# Mutations in an antibody Fv modelled against a DUF465 protein

The target is a bacterial DUF465 domain-containing protein.

Target sequence: MLPEYRELMTELKTEGDAHFLKLFNEHNELDTEIDNLEKDPVASVSRAGEIDEMKHKKLHLKDELKAYLEKVAAERA

Starting Fv, numbered sequentially along each chain: VH: EVQLVESGGGLVQPGGSLRLSCAASGFTFNYYSMHWVRQAPGKGLEWVAGIIPYPDLTYYADSVKGRFTISADTSKNTAYLQMNSLRAEDTAVYYCARNDEDSPRGFKYWGQGTLVTVSS VL: DIQMTQSPSSLSASVGDRVTITCRASQFILTSSLAWYQQKPGKAPKLLIYGASRLASGVPSRFSGSGSGTDFTLTISSLQPEDFATYYCQQDFLDEFTFGQGTKVEIK

A model of the two together, with the target as the first chain:
Amino acid sequence: MLPEYRELMTELKTEGDAHFLKLFNEHNELDTEIDNLEKDPVASVSRAGEIDEMKHKKLHLKDELKAYLEKVAAERA
Amino acid sequence: EVQLVESGGGLVQPGGSLRLSCAASGFTFNYYSMHWVRQAPGKGLEWVAGIIPYPDLTYYADSVKGRFTISADTSKNTAYLQMNSLRAEDTAVYYCARNDEDSPRGFKYWGQGTLVTVSS
Amino acid sequence: DIQMTQSPSSLSASVGDRVTITCRASQFILTSSLAWYQQKPGKAPKLLIYGASRLASGVPSRFSGSGSGTDFTLTISSLQPEDFATYYCQQDFLDEFTFGQGTKVEIK
């Protein structure tokens, strides 16, 4: 995820940047929740609309994470 | 030791302005968010605004967008809440708050609060 | 917006009772997004639980949290006189910060 920022993400993890960790962890946790629901033969059908909403939120988190990394990179430049 | 101290509350007429300050110490300002949370008399907690001082990223509750501005001066370790076009419903105790390094998703540290009264 | 609804709005209980407070989100939130606070009159809130179930430093073990998705619970296993307070849940999913309306706990 975001391989062009791998070095910066490693720096932010080491430094304990709270907002980076929040966005990064929310993305990964949401990814896990979506995977769990899609593997469930009942929930994958009965909660399909909810799963779609979660996928949109996951994409939003990735975009927000990228925007954050861009701002941090610019400030460190 | 993390410490947060609010100031700048007082009595103001509707349509008026106030600037609140939150002086912070005991942490690296760039890696943590600072937030304002208010509580109207006899009512519950309402989140108002938040800032990440570096890289200067800001967030607002819908109820205050366009009227309130959160900012930070990292050289003074101080966050500010500029409140314009104040209304009676903005009357509240205003707290500043922040997360802990070890508990990043909760507001571990709170100031004592500063009272803002908006009344004719 | 994600709304957080607490229930009950108030309760009375005796010292030693098991007390349960619920918090419902209007839509899915991550378990990591959920915190609980205690507030006594005239004081700032105090963080009790973060990540729905993780006990904050210095908080007595009689406090616990559970839940996921939209339904969350704060439990006080044996109510003490110092637990008279108002309790709030709060979520921060997607940088949307929302508190519940509060639950007032009165000691009989």

All structures and binding changes described here are computational predictions, unconfirmed by experiment.

## Trial 1

Light-chain F93Q+D95R alters two CDR-L3 residues: F93 packs against target E26, L30 and K57, and D95 forms a salt bridge with target K22. The modelled interface deteriorates sharply, and no reliable pose emerges. Glutamine offers less hydrophobic surface and arginine may repel K22, so either could be responsible. The starting design remains the current lead.

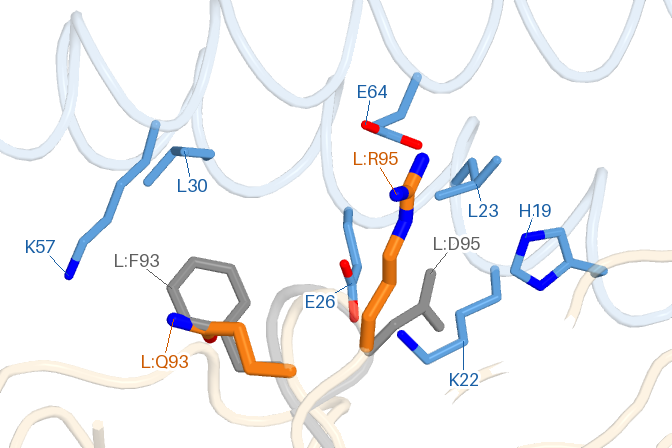
Light-chain F93Q+D95R overlaid on the starting pose near target K22, E26, L30 and K57, with old side chains gray, new ones orange and target residues blue. Each close-up shows one of several predicted models, with close polar atoms joined by dashes; some don't hold up in repeat predictions, and the text doesn't count them.

## Trial 2

Heavy-chain Y31L accompanies light-chain S32D. In CDR-H1, Y31 only grazes target E15, D17, A18 and R76, while S32 in CDR-L1 hydrogen-bonds to target E29. The pair is predicted to impair binding severely and is dropped. The pose is uncertain, but aspartate beside E29 would plausibly turn a hydrogen bond into repulsion.

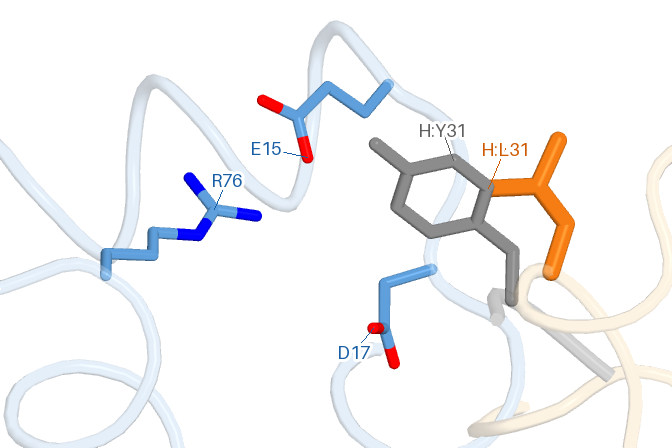
Heavy-chain Y31L overlaid on the starting pose, with target E15, D17 and R76.

## Trial 3

Heavy-chain Y31H changes the same peripheral tyrosine, and light-chain L94F replaces a leucine that packs on target K57 and L61 and bonds through its backbone to E26. The combination is expected to reduce affinity and is not retained.

H31 touches target E15 and hydrogen-bonds to its backbone. F94 makes backbone bonds to target K22 and E26 and packs on H60 and L61, but leaves K57. Neighbouring light-chain F93 loses target L30, suggesting that the larger ring shifts the loop.

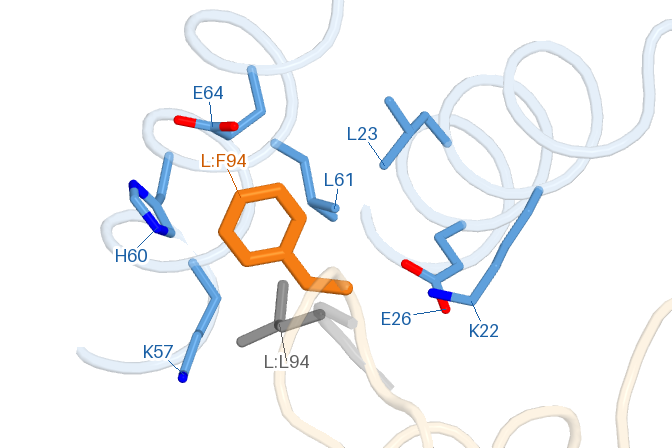
Light-chain L94F with target K22, E26, K57, H60 and L61.

## Trial 4

Heavy-chain L57R is paired with light-chain F93G. L57, in CDR-H2, brushes target H19, Y68 and K71, while F93 lies against target E26, L30 and K57. Predicted binding is greatly impaired, leaving the lead unchanged. The model finds no dependable pose. Glycine removes side-chain packing and may loosen the loop, while arginine could repel K71.

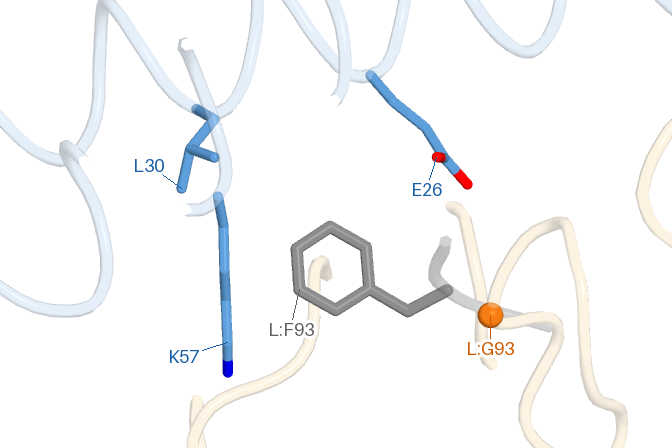
Light-chain F93G overlaid on the starting pose, with target E26, L30 and K57.

## Trial 5

Heavy-chain Y32Q changes a residue without persistent target contact, and light-chain L30F enlarges a CDR-L1 leucine resting on target E26, E29 and L30. The modelled interface deteriorates greatly, and both are discarded. No pose can be trusted. The ring may crowd the target helix, although Y32 might also support its own loop.

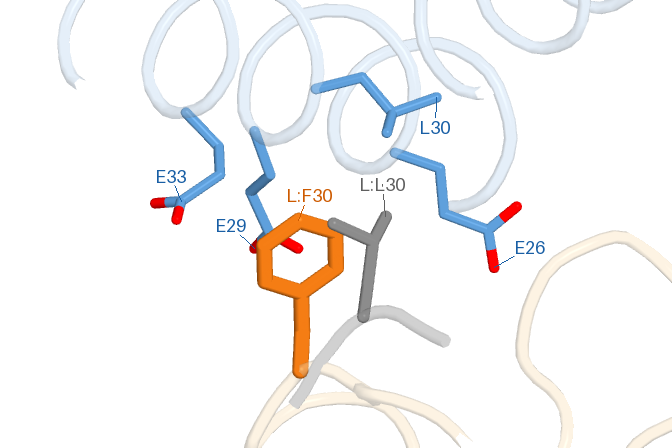
Light-chain L30F with target E26, E29, L30 and E33.

## Trial 6

Heavy-chain Y59L removes a hydroxyl from a residue that hydrogen-bonds to and packs on target H19. Light-chain L30N makes the contact with target E26, E29 and L30 polar. A large reduction in affinity is expected, so the lead stands. The binding mode is unresolved; losing either the hydrogen bond or the nonpolar packing could account for this.

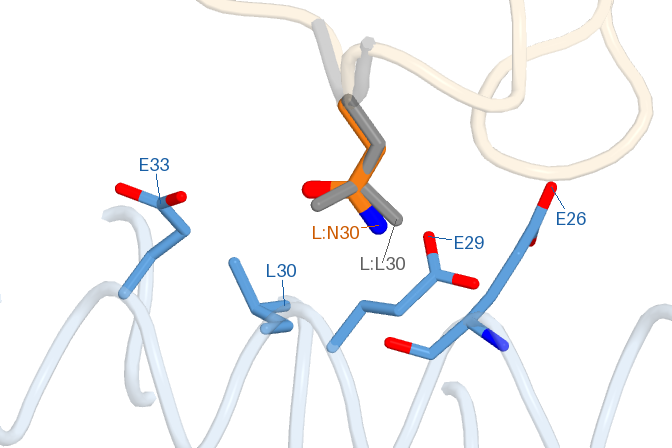
Light-chain L30N overlaid on the starting pose, with target E26, E29 and L30.

## Trial 7

Heavy-chain Y31K replaces the tyrosine skimming target E15, D17, A18 and R76, while light-chain F93L shrinks the residue against target E26, L30 and K57. The modelled interface improves, and this variant becomes the current lead.

K31 makes no lasting contact, and L93 keeps target E26 and K57 but not L30. Light-chain L94 gains packing on target H60, and light-chain D95 a hydrogen bond to target H19. A smaller hydrophobic residue may let CDR-L3 settle better, though neither mutation is tested alone.

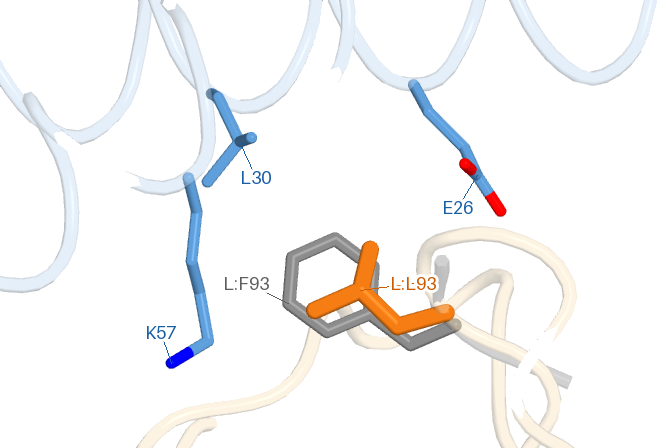
Light-chain F93L with target E26, L30 and K57.

## Trial 8

Heavy-chain D56N neutralizes a CDR-H2 residue whose backbone bonds to target K71. Light-chain L30K puts a charge where leucine meets target E26, E29 and L30. Together they are predicted to impair binding heavily and are rejected. No credible pose results. Despite the nearby glutamates, lysine may substitute poorly for compact hydrophobic packing.

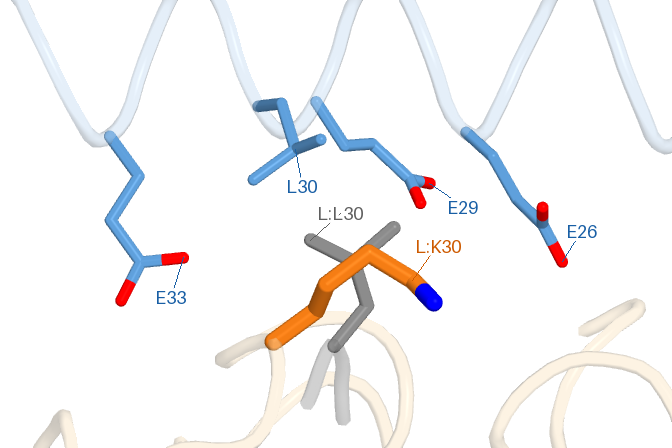
Light-chain L30K with target E26, E29, L30 and E33.

## Trial 9

Heavy-chain L57E accompanies light-chain S33N. In the current lead, L57 packs on target Y68 and K71, and S33 scarcely reaches target E26. Affinity is expected to fall, and the lead is kept.

E57 preserves the packing and adds a salt bridge to K71, while N33 packs on and hydrogen-bonds to E26. However, heavy-chain R105 loses its packing and salt bridge with E26. Asparagine may compete for that glutamate, displacing a more valuable partner.

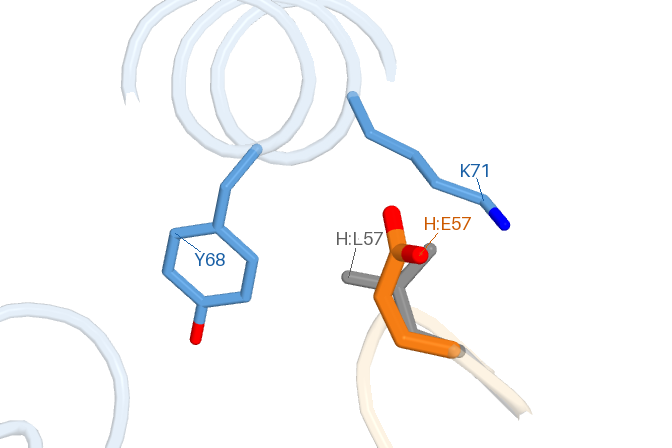
Heavy-chain L57E with target Y68 and K71.

## Trial 10

Light-chain F28Y+L30Y changes two CDR-L1 residues. F28 packs on target L30, E33 and M54, and the leucine on target E26, E29 and L30. The modelled interface deteriorates markedly, so neither is kept. With the pose undetermined, a buried hydroxyl at 28 and excess bulk at 30 are both possible causes.

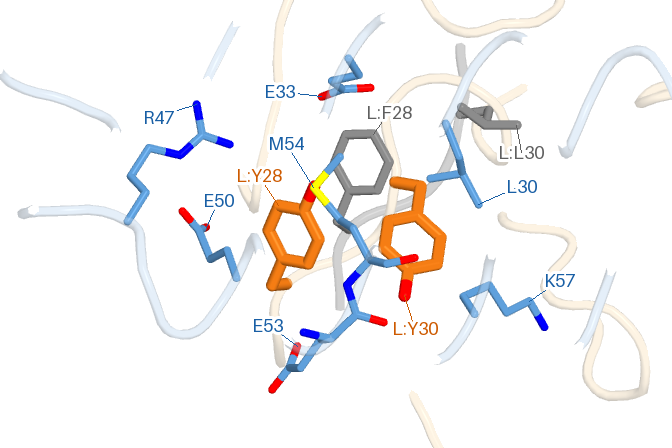
Light-chain F28Y+L30Y with target L30, E33 and M54.

## Trial 11

Heavy-chain R105Y joins light-chain Q27D. In CDR-H3, R105 packs on target K22 and E26, forming a salt bridge with E26 despite the like charge of K22. Q27 hydrogen-bonds to target K57. The pair is expected to reduce affinity greatly and is set aside.

Y105 retains only K22. D27 forms a salt bridge with K57 but approaches the negative target E53. Light-chain L94 and D95 lose their hydrogen bonds to target E26 and H19, respectively. Weaker anchoring at E26 probably contributes.

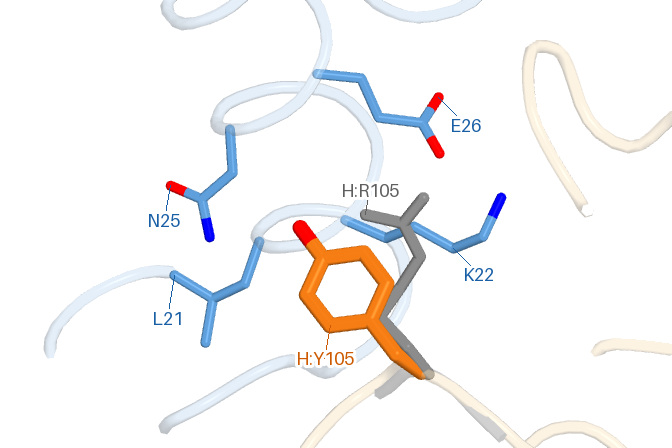
Heavy-chain R105Y with target K22, N25 and E26.

## Trial 12

Heavy-chain D56Q+S103K changes the aspartate whose backbone bonds to target K71 and a CDR-H3 serine with no stable contact. The pair is predicted to improve binding, and both mutations enter the current lead.

Q56 keeps the backbone bond, and K103 also stays clear of the target. Heavy-chain E101 gains packing on target K22, while light-chain D95 loses its bond to target H19. These contacts do not clearly explain the gain; the added net positive charge may suit this acidic target.

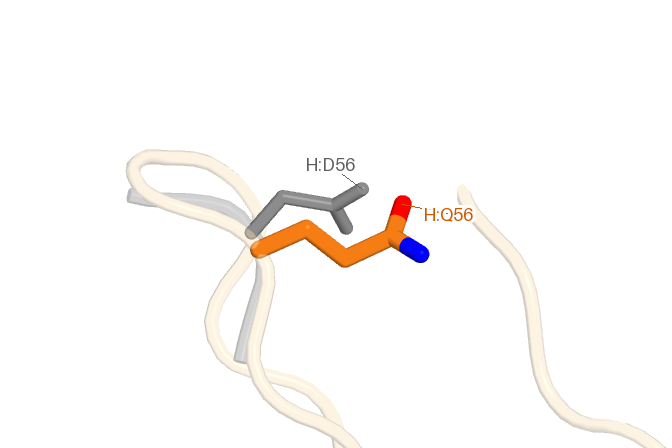
Heavy-chain D56Q, with no target residue close enough to be drawn.

## Trial 13

Heavy-chain R105Q neutralizes the salt-bridge partner of target E26, and light-chain L93R replaces the leucine against target E26 and K57. The modelled interface deteriorates severely, and the lead is unchanged.

Q105 has no sustained contact, while R93 touches only K57, bringing two positive charges together. Light-chain L94 loses its backbone bond to E26 and its packing on K57. Repulsion and the lost anchor probably compound each other.

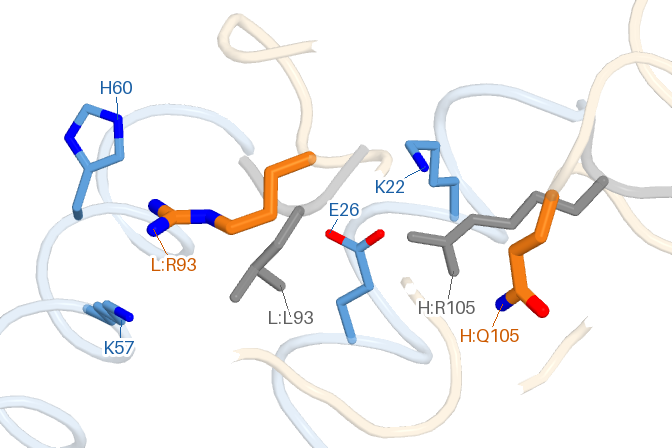
Light-chain L93R and heavy-chain R105Q with target K22, E26 and K57.

## Trial 14

Heavy-chain E101Q+R105Y removes two CDR-H3 charges. E101 packs on target A18, H19 and K22 and hydrogen-bonds to H19, while R105 pairs with target E26. The variant is predicted to impair binding and is not adopted.

Q101 disengages, Y105 hydrogen-bonds to target N25 instead, and heavy-chain D102 loses target A18. Heavy-chain P104 gains packing on target A18 and L21, and heavy-chain K31 bonds to the target E15 backbone. These additions apparently cannot replace the charged residues' contacts.

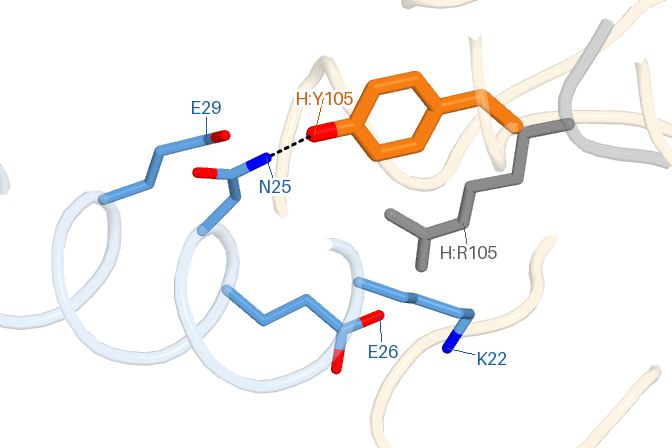
Heavy-chain R105Y with target K22, N25, E26 and E29.

## Trial 15

Heavy-chain E101K reverses the charge beside target A18, H19 and K22, and light-chain L93N makes the contact with target E26 and K57 polar. A steep loss of affinity is expected, and both are rejected. The model yields no reliable pose. Lysine may repel K22, and asparagine probably packs less well than leucine.

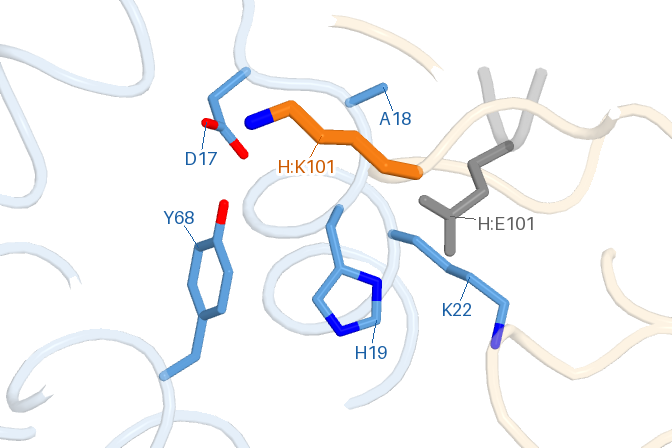
Heavy-chain E101K overlaid on the lead's pose, with target A18, H19 and K22.

## Final design and target preferences

The best design, from trial 12, carries heavy-chain Y31K+D56Q+S103K and light-chain F93L. Its interface is confidently modelled, and it is predicted to bind better than the starting Fv.

Final sequence: VH: EVQLVESGGGLVQPGGSLRLSCAASGFTFNKYSMHWVRQAPGKGLEWVAGIIPYPQLTYYADSVKGRFTISADTSKNTAYLQMNSLRAEDTAVYYCARNDEDKPRGFKYWGQGTLVTVSS VL: DIQMTQSPSSLSASVGDRVTITCRASQFILTSSLAWYQQKPGKAPKLLIYGASRLASGVPSRFSGSGSGTDFTLTISSLQPEDFATYYCQQDLLDEFTFGQGTKVEIK

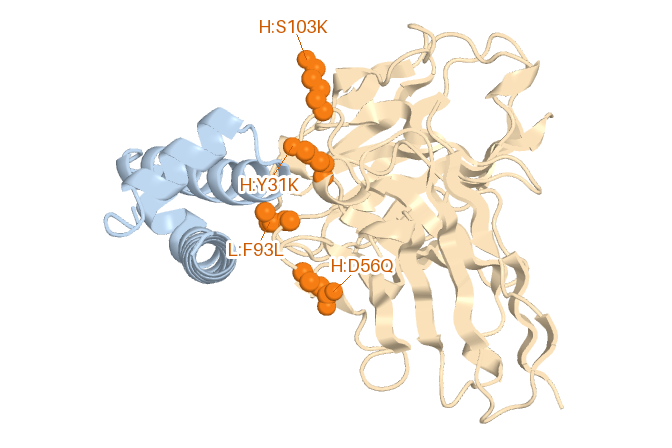
The final complex, with the target pale blue, the binder pale orange and side chains differing from the start as orange spheres.

Because mutations come in pairs, individual preferences are inferences. The predictions favor hydrophobic light-chain residues against the target helices: F28 on target L30 and M54, leucine at 30 on target E26, E29 and L30, leucine at 93 on target E26 and K57, and leucine at 94 on target K57, H60 and L61.

They also favor matched polar partners: heavy-chain R105 with target E26, heavy-chain E101 with target H19 and K22, and light-chain D95, S32 and Q27 with target K22, E29 and K57, respectively. Heavy-chain P55 and L57 cover target Y68 and K71, while lysine is accommodated at the non-contacting heavy-chain positions 31 and 103.

The predictions disfavor aromatic or polar replacements at light-chain 30, glycine or polar residues at light-chain 93, and charge reversals beside target K22. Above all, they argue against new contacts that cost the salt bridge to target E26.